Sequence changes in a minibinder against a Hoeflea amino acid transporter

The target is an amino acid transporter from Hoeflea, or possibly one domain of it.

Target sequence: MPGQRLAETLHAIANAAPAASGNWWIIGSGALVLSGIDIGEPHDIDLFTDRASALVFLDYWKQPVPPPQPDPHFRSDPFARICIEGLLPIDLLADLHLHENGHWNPVRLESRIAVDWAGATVFVPSLEEQHTLFLRFGRKKDRERAALIGDRLSHRQA

Starting binder sequence: NRLSLRERLVRLLRRAAERTGNHDSYEKLIDRVLNADEEDDSDFEGGGGFFDFEGKTREERDREMAEMYLDFFSELFGIPREELEREIRAQ

In silico complex, binder last:
Amino acid sequence: MPGQRLAETLHAIANAAPAASGNWWIIGSGALVLSGIDIGEPHDIDLFTDRASALVFLDYWKQPVPPPQPDPHFRSDPFARICIEGLLPIDLLADLHLHENGHWNPVRLESRIAVDWAGATVFVPSLEEQHTLFLRFGRKKDRERAALIGDRLSHRQA
Amino acid sequence: NRLSLRERLVRLLRRAAERTGNHDSYEKLIDRVLNADEEDDSDFEGGGGFFDFEGKTREERDREMAEMYLDFFSELFGIPREELEREIRAQ
Repeated sequence: MPGQRLAETLHAIANAAPAASGNWWIIGSGALVLSGIDIGEPHDIDLFTDRASALVFLDYWKQPVPPPQPDPHFRSDPFARICIEGLLPIDLLADLHLHENGHWNPVRLESRIAVDWAGATVFVPSLEEQHTLFLRFGRKKDRERAALIGDRLSHRQA
Repeated sequence: NRLSLRERLVRLLRRAAERTGNHDSYEKLIDRVLNADEEDDSDFEGGGGFFDFEGKTREERDREMAEMYLDFFSELFGIPREELEREIRAQ
């Protein structure tokens, strides 16, 4: 059924989350869909949190803590791609940093919006923070996503 | 034999694997560099996931990939970025 993998994935995250001590968010394309911006079904779910909470998610899903992932564009410790049958892939992003103009800058989110989706409660950043984050990611597809958010924000203000 | 820019990056990544002992992660990164022309719709799969490849030649893509790795290698090896840039672009 359309959207069933998304719903099952959000339930899996929401079921694991009570053991985590820190805040967590869905970011990226999944957060857009959860915010009501139609980009079709996401192909994965980006789960952003702190390191301690990420270890709780890994333990709950019986996944190993991966070694550091070298990448010239982002740093996350840990970074884990979690593939469980029936779910969308989950990219777990602990303490995410982005390489910007020669510097490693943390991702920090000040907003946290609760979204109920098919009976699961999950959290996303505000549209304003999602807009900023997509511009920080900076690829053409990210700029297109930022533009969709900008259009939505303009209609709210009209 | 002259090495392509992509082959030079792979050699540096193998050197990084030896330096850090993190062979499994660097082999995955090497695979992503070697296959960077393939489209990838994941937001965060590393290596190729943040490159903007639309409308660019392979040479342009390879240069952009090299630019992202210069700071990474400079930090890891303790070599000034401009020295690495000359080394990578000397062909």

All structures and mutational effects described here are inferred from computational predictions, not measured.

Round 1 introduces F50→W in a binder loop, where the phenylalanine lies against target H73, F74, F137 and R139. Grafting this mutation onto the starting design improves its predicted grip, and the variant becomes the incumbent. W50 gives up target F74, keeps the other partners and forms a hydrogen bond to H73. The indole may suit this partly polar site because it combines a broad face with a hydrogen-bond donor.

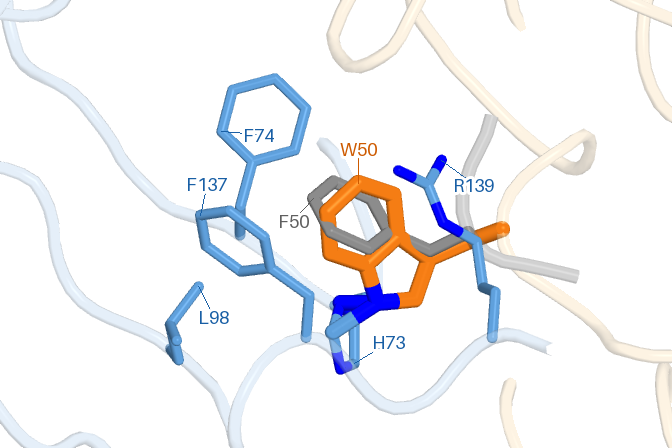
F50→W beside target H73, F74, L98, F137 and R139, with the old side chain gray, the new one orange and target residues blue. The close-ups each come from a single predicted structure, whose polar contacts are dashed; the text follows the consensus of the predictions, so the two can differ.

Round 2 combines K28→R, S42→T, D52→F and D71→L. Binder K28 grazes target Q69, and S42 brushes several target residues, including D44, R81 and D91. Binder D52 forms a salt bridge with target R143, while binder D71 rests on target H99. Predicted engagement wanes sharply, and the incumbent stays. No reliable binding mode emerges. Removing two acidic contact residues may be costly, but the four effects cannot be separated.

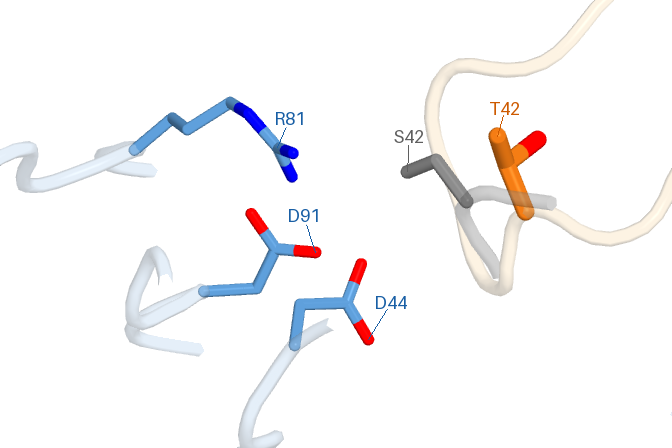
S42→T near target D44, R81 and D91.

Round 3 tests K28→F, G47→S, M68→R and E75→K. Besides the light contact of K28, these positions supply a backbone hydrogen bond from G47 to target D71, packing of M68 against target P72 and H73, and a salt bridge from E75 to target R75. Together the mutations severely compromise predicted affinity and are discarded. The complex cannot be placed with confidence, although repulsion between the new lysine and target R75 is one plausible contributor.

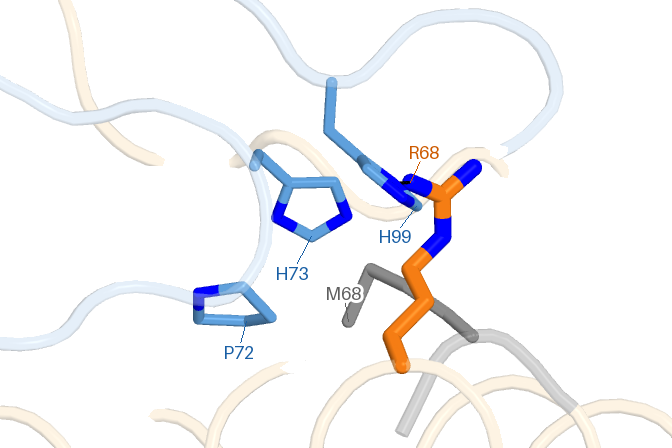
M68→R near target P72, H73 and H99.

Round 4 makes L29→W in binder helix 2, where the leucine meets P70 of a target loop. With tryptophan in place, the binder is predicted to bind far worse, and leucine is kept. No dependable pose results, perhaps because the indole is too bulky to fit between helix and loop.

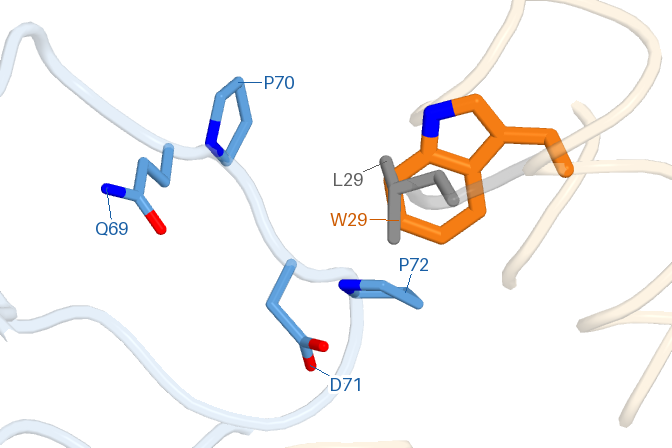
L29→W beside target Q69, P70, D71 and P72.

Round 5 takes G47→S alone, at the loop glycine whose backbone bonds to target D71. The sequence is predicted to bind about as tightly as the incumbent, which is retained. S47 has no persistent target contact, and binder W50 loses target F137. Both interactions appear dispensable, and this mutation alone does not account for round 3.

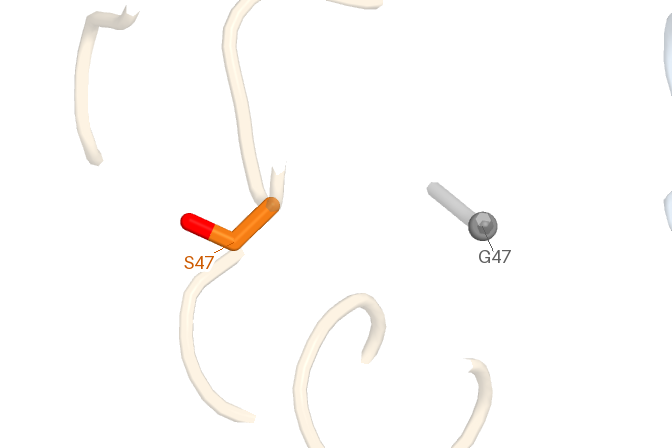
G47→S, with the old binder laid onto the new pose and no target residue close enough to draw.

Round 6 introduces S25→Y in helix 2. The serine hydrogen-bonds to target Q69 and the backbone of P68, and lies against Q69 and P70. The modelled complex seems much more loosely bound, so serine stays. The variant has no trustworthy pose. A tyrosine ring probably cannot fit where a small side chain approaches the target backbone so closely.

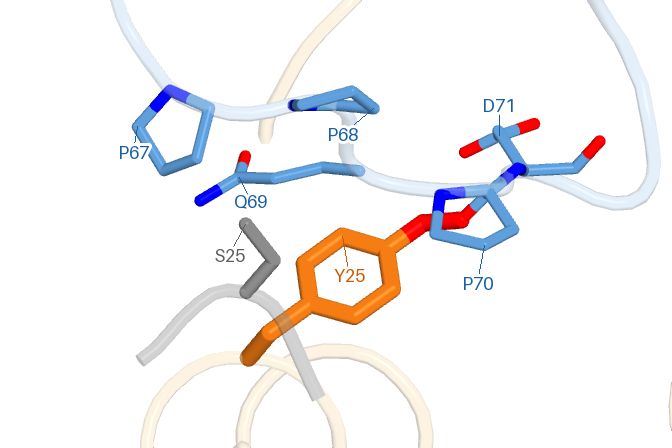
S25→Y beside target residues P67 through D71.

Round 7 combines D41→E, F44→R, G49→R and Y69→D. Binder D41 contacts target H43, G49 skims target R139, and Y69 leans on target P72. Binder F44 nestles among target D46, F74, F79, L93, L96 and F137. Grafting the set onto the incumbent greatly loosens its predicted grip, and it is dropped. No convincing pose remains. Placing arginine in a largely hydrophobic pocket is a likely liability, though it is not tested alone.

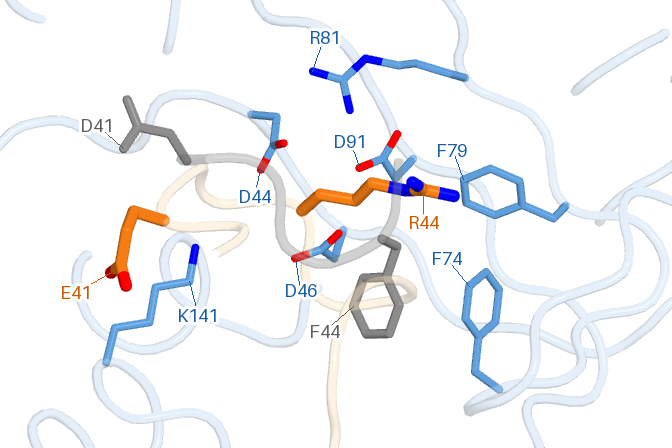
F44→R and D41→E near target D44, D46, F74, F79, R81, D91 and K141.

Round 8 isolates K28→R, at the helix 2 lysine that grazes target Q69. Predicted engagement persists essentially unchanged, and the mutation is not adopted. R28 gains a hydrogen bond to Q69, but this peripheral contact apparently adds little. The loss in round 2 therefore probably involves the other mutations.

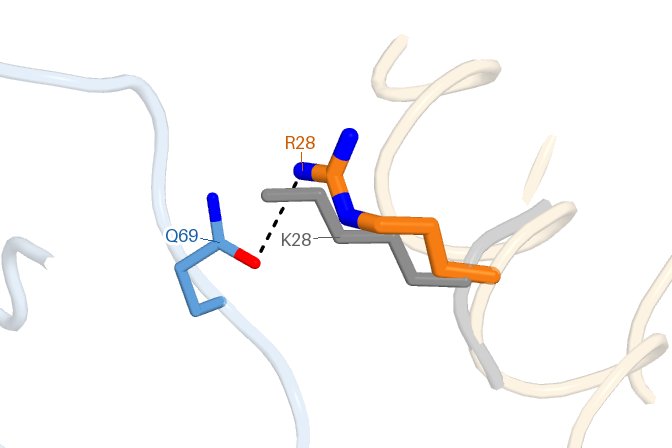
K28→R beside target Q69.

Round 9 makes D71→Q in binder helix 3, where the aspartate rests on target H99. Introduced alone, it gives a predicted affinity that is badly compromised, and aspartate stays. The pose becomes uncertain. One modest contact hardly explains so large an effect, but the short, charged side chain may matter, which would also fit the result with leucine in round 2.

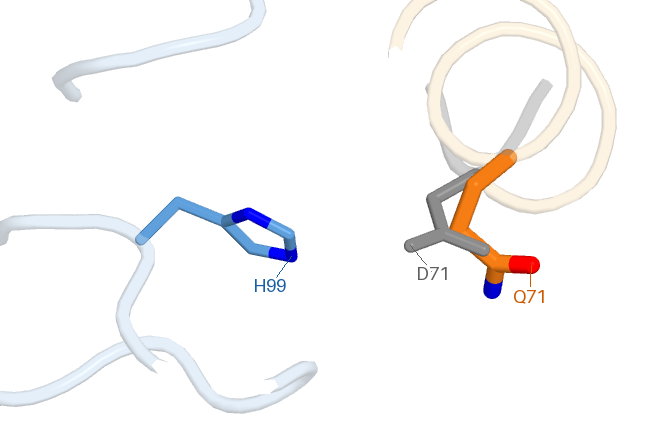
Binder D71→Q beside target H99.

Round 10 tests K28→H, E39→P, E45→L and E67→D. Binder K28 lightly contacts target Q69, and loop residue E45 forms a salt bridge with target R81, while E39 and E67 have no lasting contacts. With these mutations the binder is predicted to bind far better, and all four enter the incumbent. The pose shifts, and L45 settles against target F74, L93, L96 and F137, the hydrophobic patch previously held by binder F44. H28 meets target Q69 and hydrogen-bonds to target D71, while P39 and D67 stay clear of the target. Binder D40 gains a salt bridge to target K141 and binder D43 bonds to the backbone of target S29, although binder S25 and L29 leave target P70. Burying the leucine is an attractive explanation, but no variant isolates it.

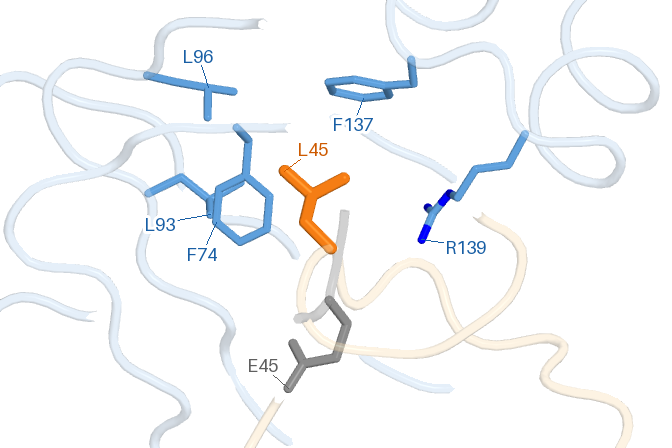
E45→L among target F74, L93, L96, F137 and R139, with the old binder laid onto the new pose.

Round 11 combines L29→A, S42→I, D43→N and F72→K. Binder L29 now touches target P72, F72 covers target P70 through P72, and the S42 backbone bonds to target K141. Binder D43 has a salt bridge to target R145 and hydrogen bonds to target S29, D44 and R139, despite lying near the acidic D44 and D46. The sequence is predicted to bind much more loosely and is set aside. No pose is well supported. Losing the salt bridge and thinning the nonpolar cover over the target prolines could both contribute.

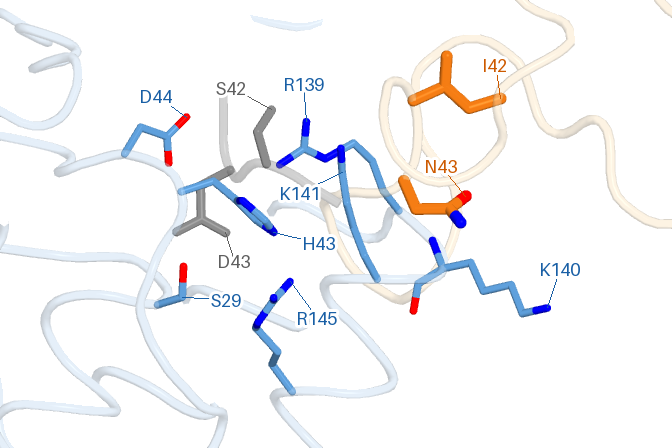
D43→N and S42→I near target S29, H43, D44, R139, K140, K141 and R145, with the variant laid onto the earlier design's pose.

Round 12 introduces N22→D, M68→V, F72→M and F73→L. Binder N22 touches target P67, M68 touches target P72 and H73, and F72 spans target P70 through P72. Binder F73 has no stable target contact. The modelled complex seems more tightly bound, and the set is carried forward. M72 keeps the same partners, V68 keeps only P72, D22 skims target P68 and P70, and L73 makes no steady contact. Binder S25 and L29 return to target P70 and E75 gains a hydrogen bond to target W104, while the hydrogen bonds from S25 to target P68 and H28 to target D71 disappear. Slimmer helix 3 side chains may collectively seat the helices better on the target loop.

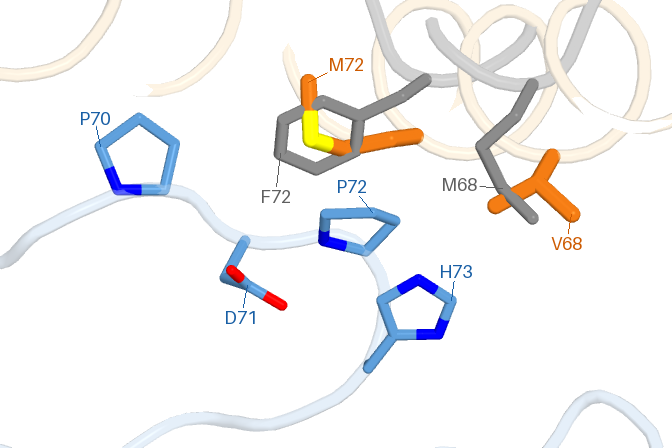
F72→M and M68→V against target P70, D71, P72 and H73.

Round 13 tests F44→S, F51→H, D52→N and E75→K. Binder F44 now lies on target strand residues F79, R81 and D91, and F51 brushes target H73. Binder D52 pairs with target R143, and E75 with target R75 and W104. Grafting these onto the incumbent markedly loosens its predicted grip, and none is kept. In a shifted pose, H51 hydrogen-bonds to target D71 and R139, but S44 and N52 make only backbone bonds and K75 loses contact. Binder S25 and Y26 also leave target P70. The new bonds apparently cannot make up for the lost aromatic packing and salt bridges.

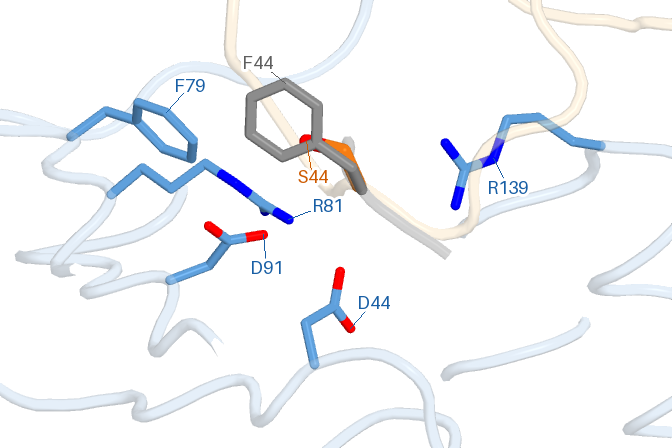
F44→S near target D44, F79, R81, D91 and R139.

Round 14 combines H28→K, G48→S, G49→D and M72→F. Binder H28 grazes target Q69, the two loop glycines skim target R139 and its neighboring lysines, and M72 covers target P70 through P72. Predicted engagement falls steeply, and the incumbent stands. K28 loses contact, S48 and D49 only brush R139, and F72 keeps the methionine's partners. Despite some gains elsewhere, binder D40 and S42 lose their bonds to target K141. Since K28 and F72 both occur in earlier incumbents, suspicion falls on replacing the glycines, which may let the loop adopt its bound shape.

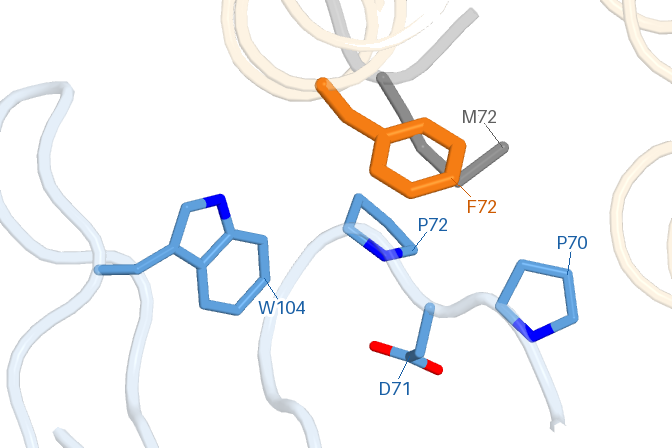
M72→F beside target P70, D71, P72 and W104.

Round 15 makes L76→Q in helix 3, where the leucine only just reaches target P70. Predicted affinity is roughly conserved, and the incumbent keeps leucine. Q76 makes the same marginal contact, suggesting that this edge position tolerates a polar side chain.

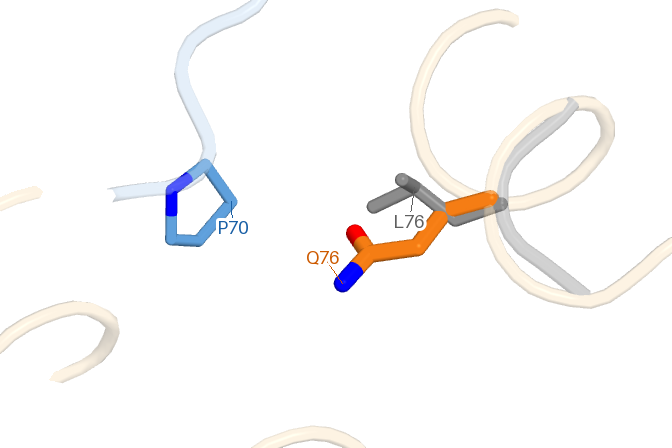
L76→Q near target P70.

The best design overall is the round 12 variant, which accumulates the mutations of rounds 1, 10 and 12. Its interface is modelled with confidence, and it is predicted to bind far better than the starting design.

Final binder sequence: NRLSLRERLVRLLRRAAERTGDHDSYEHLIDRVLNADEPDDSDFLGGGGWFDFEGKTREERDREMADVYLDMLSELFGIPREELEREIRAQ

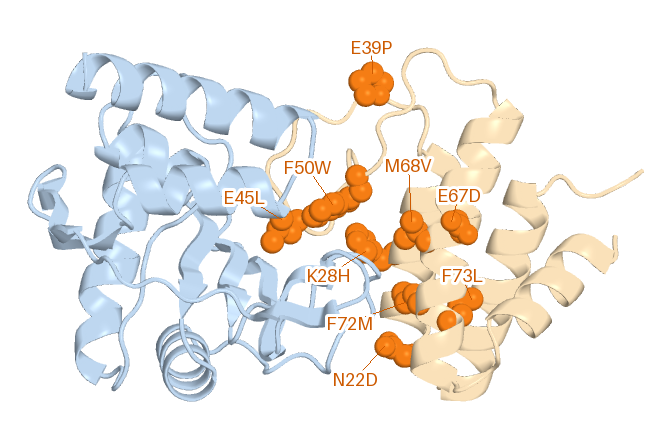
The final complex, with the target pale blue, the binder pale orange and side chains that differ from the start shown as orange spheres.

The predictions favor a binder that grips this target in two ways. First, a glycine-rich binder loop presents leucine at 45 to target F74, L93, L96 and F137, phenylalanine at 44 to target F79, R81 and D91, and tryptophan at 50 to target H73 and R139. Its aspartates at 40, 43 and 52 pair with target K141, R145 and R143, respectively. Second, helices 2 and 3 clasp the target's P70 to P72 loop, using a small serine at 25, tyrosines at 26 and 69, and moderately sized nonpolar side chains at 29, 68 and 72. Binder R32 and E75 add salt bridges to target D71 and R75.

Single mutations argue against large aromatics at binder positions 25 and 29 and against glutamine in place of binder D71. With less certainty, the combined mutations argue against polar replacements for F44, removing the acids that face target arginines, and replacing G48 and G49 together. The conservative or peripheral changes K28→R, G47→S and L76→Q make little predicted difference.